# Nanobody mutations against an HPr family phosphocarrier protein

The target was an HPr family phosphocarrier protein from Gammaproteobacteria: MVRRELEIVNRLGLHARAASRFVQLAARFRCEVRLRHGGQEANGKSILGVMRLAAARGARLELLTEGPDEEAAAEALAALVAGRFGEPE

The starting nanobody, numbered sequentially along its chain, was: ELQLVESGGGLVQAGGSLTVSCAASGFTISDFIMGWSRQAPGKERELVAMILTNGNTDYADTVEGRFTISRDNAKNTLYLQMNSLKPEDTAMYYCVALDDSDDIDDDEEIRYWGQGTQVTVSG

The predicted pose of the binder on its target:
Amino acid sequence: MVRRELEIVNRLGLHARAASRFVQLAARFRCEVRLRHGGQEANGKSILGVMRLAAARGARLELLTEGPDEEAAAEALAALVAGRFGEPE
Amino acid sequence: ELQLVESGGGLVQAGGSLTVSCAASGFTISDFIMGWSRQAPGKERELVAMILTNGNTDYADTVEGRFTISRDNAKNTLYLQMNSLKPEDTAMYYCVALDDSDDIDDDEEIRYWGQGTQVTVSG
């Protein structure tokens, strides 16, 4: 199991487009992916689950990955978040 | 001009089934994350089903196992098959589209809805 703290740095936060990019990347890995924010936990492969976290810019999330490719998944997802989900700001 | 036109709503008995459809024009639905949102009287809108560009689907807990989202790319049409309907499924059902293109200004998430189609479950 890999645990990482993520910070939301894009202006709009975990809105629908950002959530969809996260989920589509997470779906490429075999491991379980979970996100935690404010006492709530979402399946990181569920766009509806991720959107319900409602994480704004500056929010800190806990990423958990568990399975065969857990290290690669955690690295890729952390990079996506740090890169603002590919958004210009 | 981008348009979404829902149809297929109606009155149905509890335990029954209904399929609603959404005809899209002005864009190719397989390029977008498509979904169904519903709004019951006096309640907020709820996204109940989504289909991602890669074809993966996701459902709200309240409908999982009973509803199936699908698309027919040749007809540019989105579907929601609703089985085992309950009175609490009574709502206006809206087709929605999110643009996942990198070329779009992040301040303006493009989200389109149609006029909605009413589903009323009696019983």

All structures and changes in binding described here were computed, and none has been checked by experiment.

1. The first mutant carried N54->D + D58->I + D106->Y, and computed binding went down sharply against the starting design, which remained the template. In CDR2, D58 had hydrogen-bonded to target S46 and the backbone of I47 and L48, which an isoleucine side chain cannot do. Binder N54 and D106 had only grazed target Q24 and R11. That made D58 the main suspect, although the mutant gave no reliable pose to inspect.

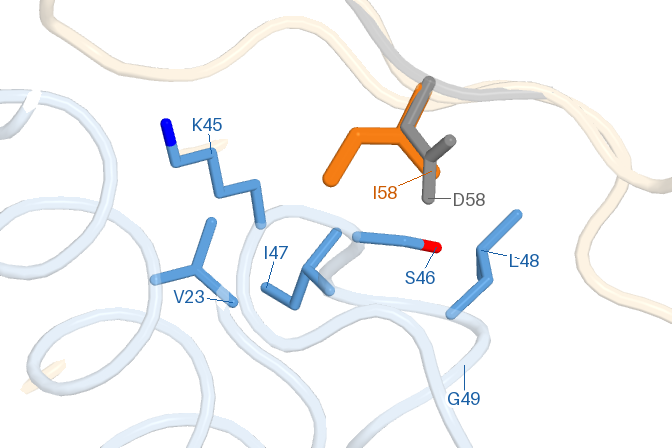
D58->I laid onto the template pose near target S46, I47 and L48, with the old side chain gray, the new one orange and target residues blue. The close-ups each come from a single predicted structure, whose polar contacts are dashed; only those that persist from model to model count as bonds in the text.

2. With I33->S + D58->V + Y59->F, computed binding again fell steeply, and no dependable pose emerged. Valine could not supply the hydrogen bonds of D58. However, I33 in CDR1 had rested against target S20, and Y59 had brushed target L48, so those mutations may have contributed.

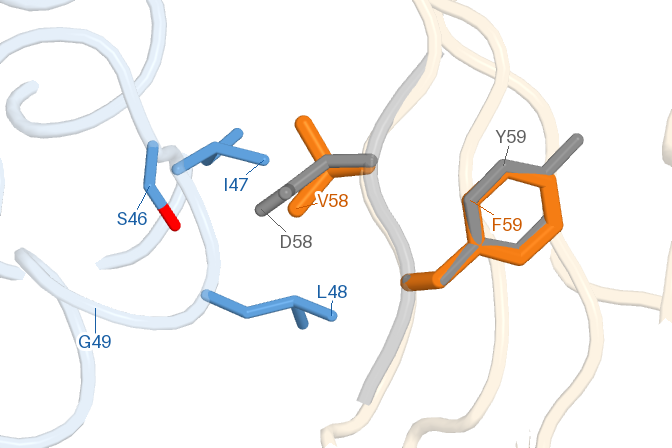
D58->V + Y59->F laid onto the template pose beside target S46 through G49.

3. D100->F left computed binding about level. This CDR3 position traded a salt bridge with target R21 for packing against S20, suggesting that the charge pair was replaceable.

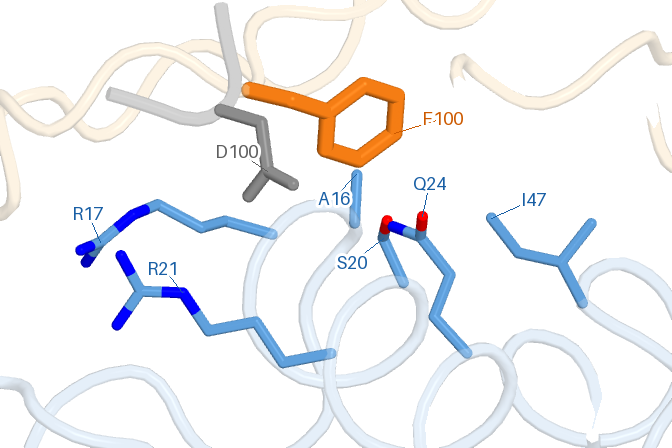
D100->F among target R17, S20, R21 and Q24.

4. Computed binding went far down with D58->Y + D107->R + E109->L. Tyrosine put a bulky ring in place of the compact D58 carboxylate. In CDR3, E109 had hydrogen-bonded to target H15, while D107 had hardly reached R11. The mutant could not be placed with confidence, and the three effects could not be separated.

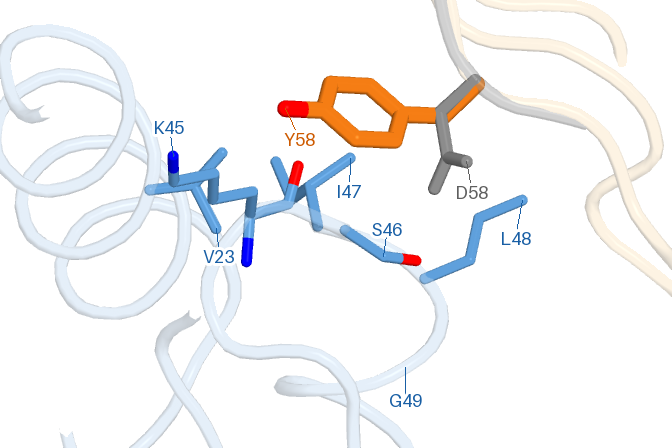
D58->Y laid onto the template pose near target K45 through G49.

5. I104->D made little difference to computed binding. The CDR3 isoleucine had no lasting contact with the target, and aspartate only skimmed target R11, apparently too loosely to profit from the opposite charge.

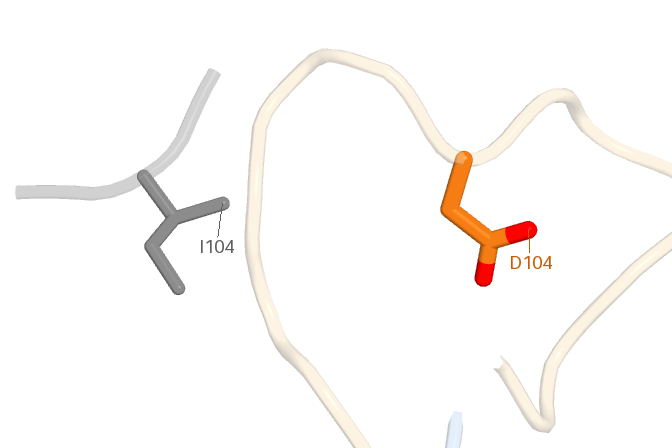
I104->D with the old binder laid onto the new pose and no target residue close enough to draw.

6. D58->Y + Y59->W + D106->F sent computed binding down heavily and yielded no trustworthy pose. Binder Y59 and D106 had made only glancing contacts with target L48 and R11. The likeliest cost was again the hydrogen bonding of D58, though two enlarged neighbors may also have crowded the site.

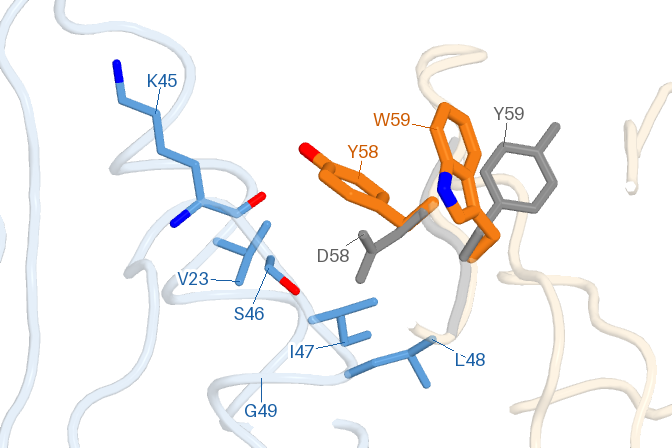
D58->Y + Y59->W laid onto the template pose by target S46, I47 and L48.

7. Computed binding held roughly steady with D100->P. Proline gave up the salt bridge and lay loosely beside target R21 and Q24. The pose shifted, perhaps compensating: the backbone of binder D102 hydrogen-bonded to target R21, and binder D105 settled against target P88.

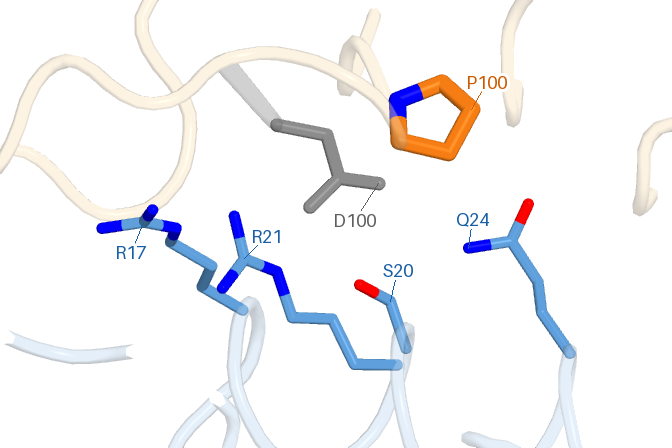
D100->P near target R17, S20, R21 and Q24.

8. L52->I left computed binding essentially unchanged. In CDR2, leucine had leaned on target I47, and isoleucine kept that contact while also reaching Q24. An aliphatic side chain of the same size seemed to serve equally well, and the starting design stayed the template.

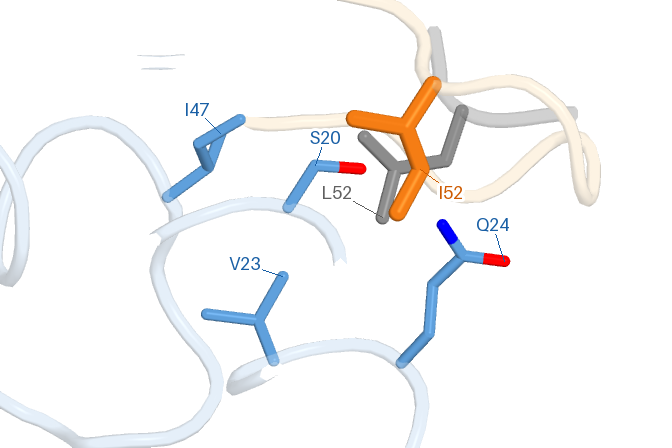
L52->I facing target S20, V23, Q24 and I47.

9. With N56->Q + D100->F + I104->D, computed binding went up. In CDR2, N56 had brushed only target A27, whereas the longer glutamine lightly touched V23, Q24, A27 and K45. Binder F100 grazed target R17 in place of the R21 salt bridge, and position 104 remained without a steady partner. The two CDR3 mutations had each been neutral alone, pointing to Q56 or to the combination, but such faint contacts did not explain the gain. This mutant became the template.

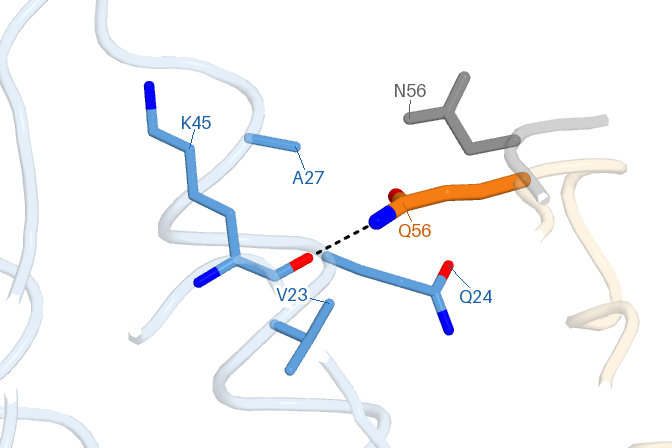
N56->Q beside target V23, Q24, A27 and K45.

10. Q56->E drove computed binding far below the new template. Glutamine had lain lightly against target V23, Q24, A27 and K45, while the glutamate mutant had no reliable pose. Because the two side chains are similar in shape, the added negative charge was the probable cause, despite the nearby lysine.

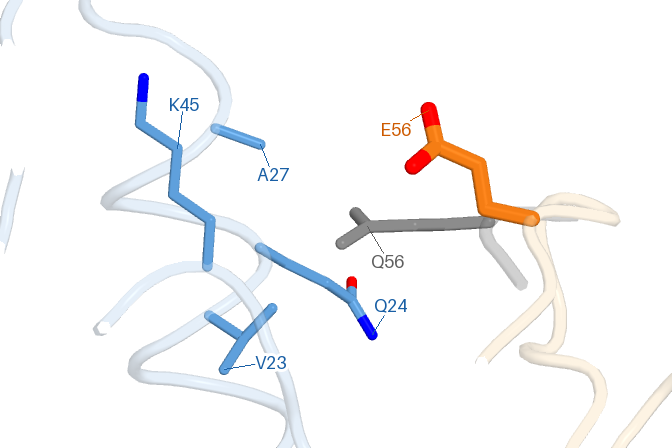
Q56->E with target V23, Q24, A27 and K45.

11. Computed binding dropped steeply with L52->F. Leucine had fitted against target Q24 and I47, and no convincing pose was found with phenylalanine. Since isoleucine had been tolerated earlier, the aromatic ring was probably too large or too rigid for this space.

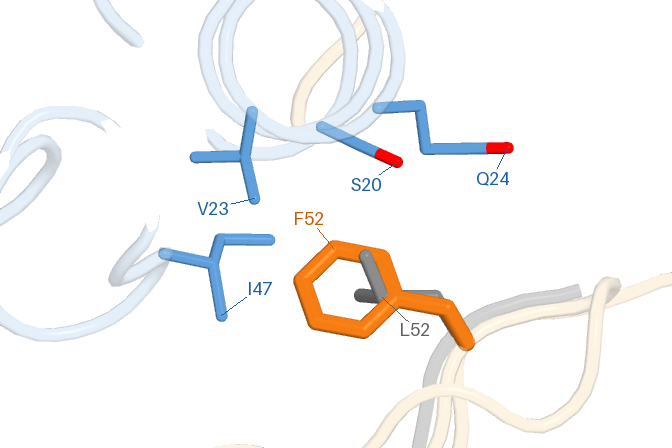
L52->F laid onto the template pose near target S20, Q24 and I47.

12. L98->W raised computed binding. Both residues sat against target A16 from CDR3, but the broad indole plausibly covered the surface around that small alanine more fully. Binder L52 gained packing with target S20, and binder F100 with target H15 and A16, although binder D99 lost its packing against R17. W98 was carried forward in the template.

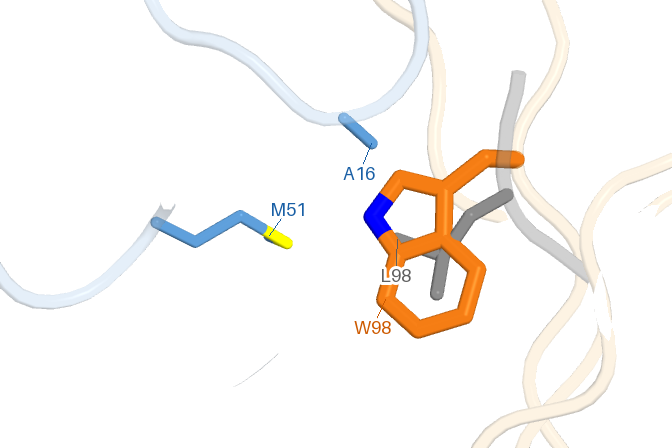
L98->W beside target A16 and M51.

13. With F100->R, computed binding went down. Phenylalanine had spanned target H15, A16 and R17, whereas arginine retained only R17, a residue of like charge. Binder E109 gained contacts with target A16 and R17, but binder D102 lost its R17 salt bridge and P88 packing, and D107 came away from target L12. The ring appeared better suited to this patch.

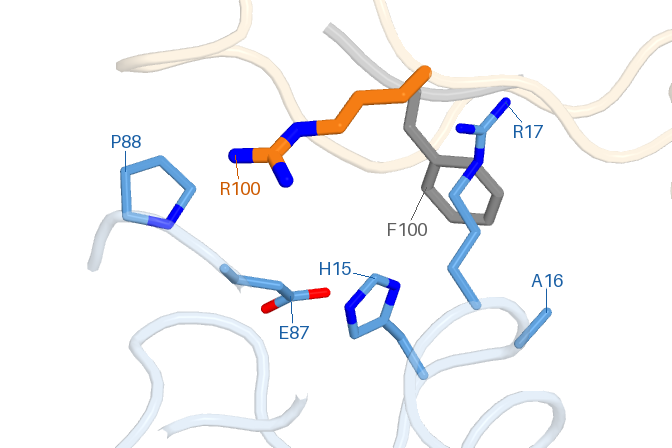
F100->R near target H15, A16, R17 and P88.

14. I33->L + D58->L + D107->S brought a large fall in computed binding, with no dependable pose. All three positions were engaged in this template. Binder I33 lay against target A16 and S20, D58 held its hydrogen bonds, and D107 packed against target L12, P88 and E89. Any of the mutations could have contributed.

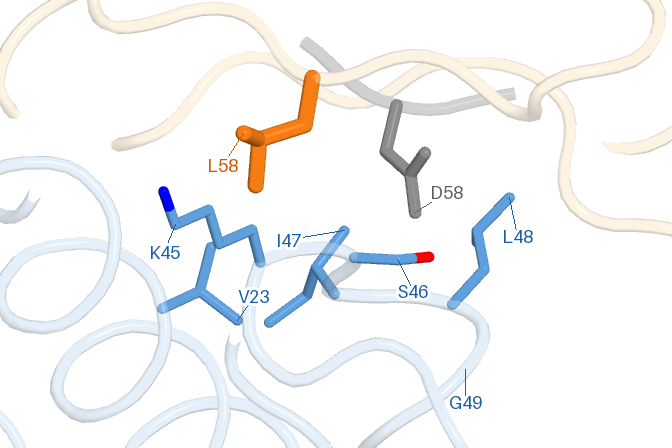
D58->L by target S46, I47 and L48.

15. Computed binding went down sharply with L52->N. Asparagine kept leucine's contacts with target S20, Q24 and I47 and even hydrogen-bonded to the first two. However, binder N54 lost its own bond to Q24, and D102 and D107 lost packing against target P88 and E89. The new bonds probably could not repay the cost of burying a polar group beside I47.

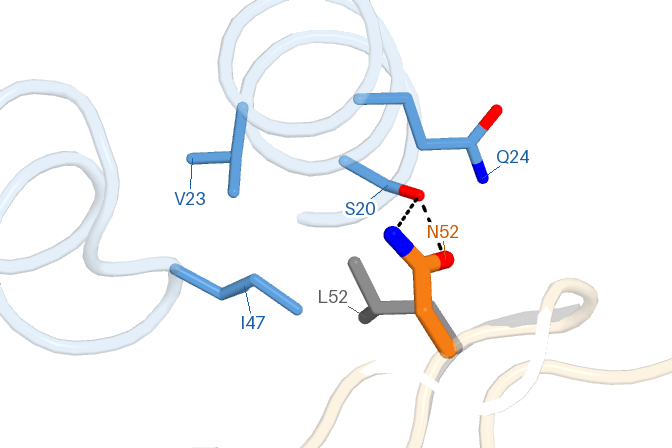
L52->N facing target S20, V23, Q24 and I47.

16. E109->M lowered computed binding. Glutamate had hydrogen-bonded to target H15 and the backbone of A16, while methionine found no stable partner. Binder E108 moved onto those residues and D107 paired with target R17, but binder F100 lost its H15 contact and D102 its hold on R17 and P88. The rearrangement apparently fell short of replacing the carboxylate.

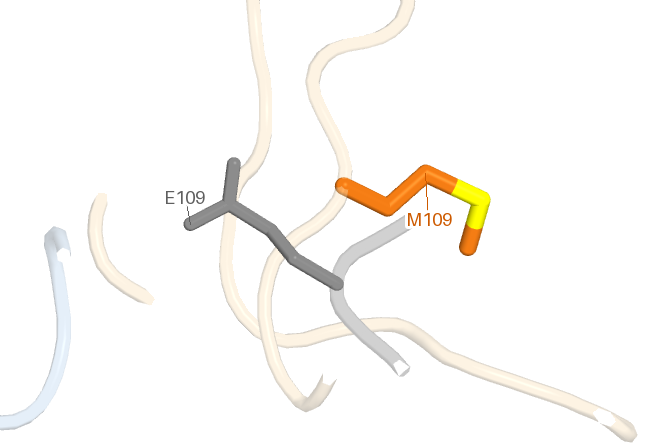
E109->M with the old binder laid onto the new pose and no target residue in drawing range.

17. With L52->T + Q56->D + D106->W, computed binding went far down. The smaller threonine scarcely reached target S20, Q24 and I47, and aspartate lost the hydrogen bond that Q56 now made to the target K45 backbone. Tryptophan lay against target P88, giving up D106's salt bridge to R11 and backbone bond to E89. Other CDR3 packing was lost too, so no single cause stood out.

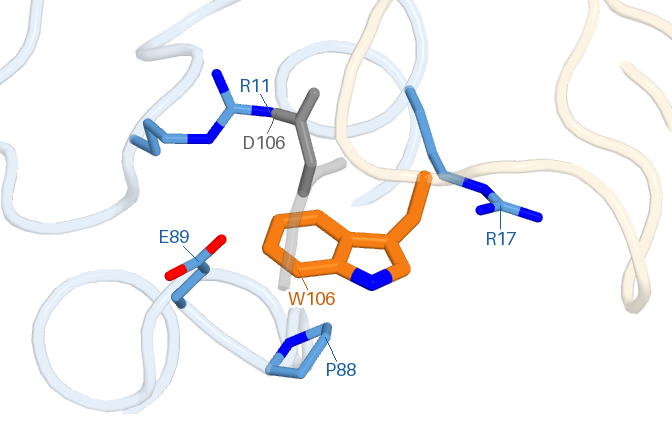
D106->W near target R11, R17, P88 and E89, with the old binder laid onto the new pose.

18. L52->D + N54->H + E108->G cut computed binding severely. Histidine preserved N54's hydrogen bond and packing with target Q24, and E108 had only skirted target R11 and L12. Aspartate hydrogen-bonded to target S20 and Q24 but set a charge against hydrophobic I47. That seemed the likeliest cost, given the result with asparagine alone.

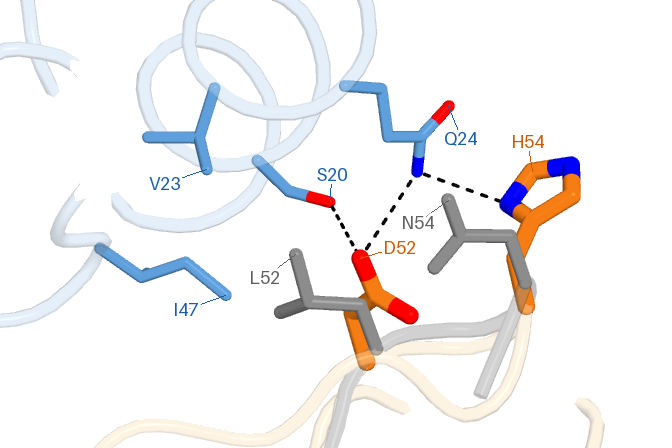
L52->D + N54->H beside target S20, V23, Q24 and I47.

19. Computed binding declined with N54->G + D102->S + D106->A. Glycine lost the hydrogen bond to target Q24, and serine and alanine gave up salt bridges to target R17 and R11, although A106 reached R11 through its backbone. Binder E109 also lost its bond to target H15. These polar contacts probably mattered, but their separate shares were unknown.

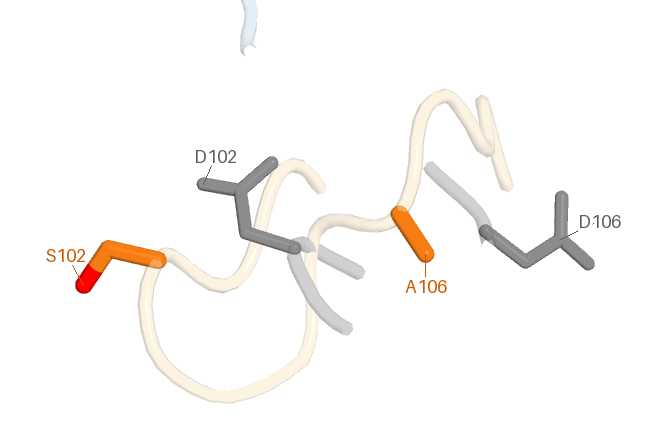
D102->S + D106->A with the old binder laid onto the new pose and no target residue near enough to show.

The best design overall was mutant 12, carrying N56->Q + L98->W + D100->F + I104->D, with computed binding far above the start and a confidently predicted interface. Its sequence was: ELQLVESGGGLVQAGGSLTVSCAASGFTISDFIMGWSRQAPGKERELVAMILTNGQTDYADTVEGRFTISRDNAKNTLYLQMNSLKPEDTAMYYCVAWDFSDDDDDDEEIRYWGQGTQVTVSG

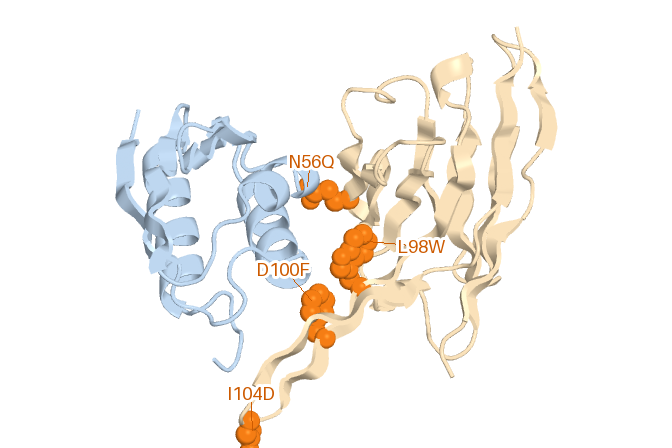
The final complex, with the target pale blue, the binder pale orange and side chains that differ from the start as orange spheres.

For this target, the predictions favored a CDR2 combining hydrogen bonds with closely fitted hydrophobic packing. Binder D58 bonded to target S46 and the backbone of I47 and L48, while binder L47, M50 and L52 covered those two hydrophobic side chains. Every mutant lacking D58 fared far worse, though each carried other mutations. Position 52 suited leucine or isoleucine, and the neutral amides N54 and Q56 met target Q24 and the K45 backbone.

In CDR3, the predictions favored tryptophan at 98 over target A16, alongside F100 across H15 to R17, with I33 of CDR1 packing nearby. Acidic side chains completed the interface: binder D102, D106 and E109 met target R17, R11 and H15, respectively. The models argued against replacing D58, placing an aromatic or polar residue at 52, adding negative charge at 56 or arginine at 100, and stripping away those CDR3 carboxylates.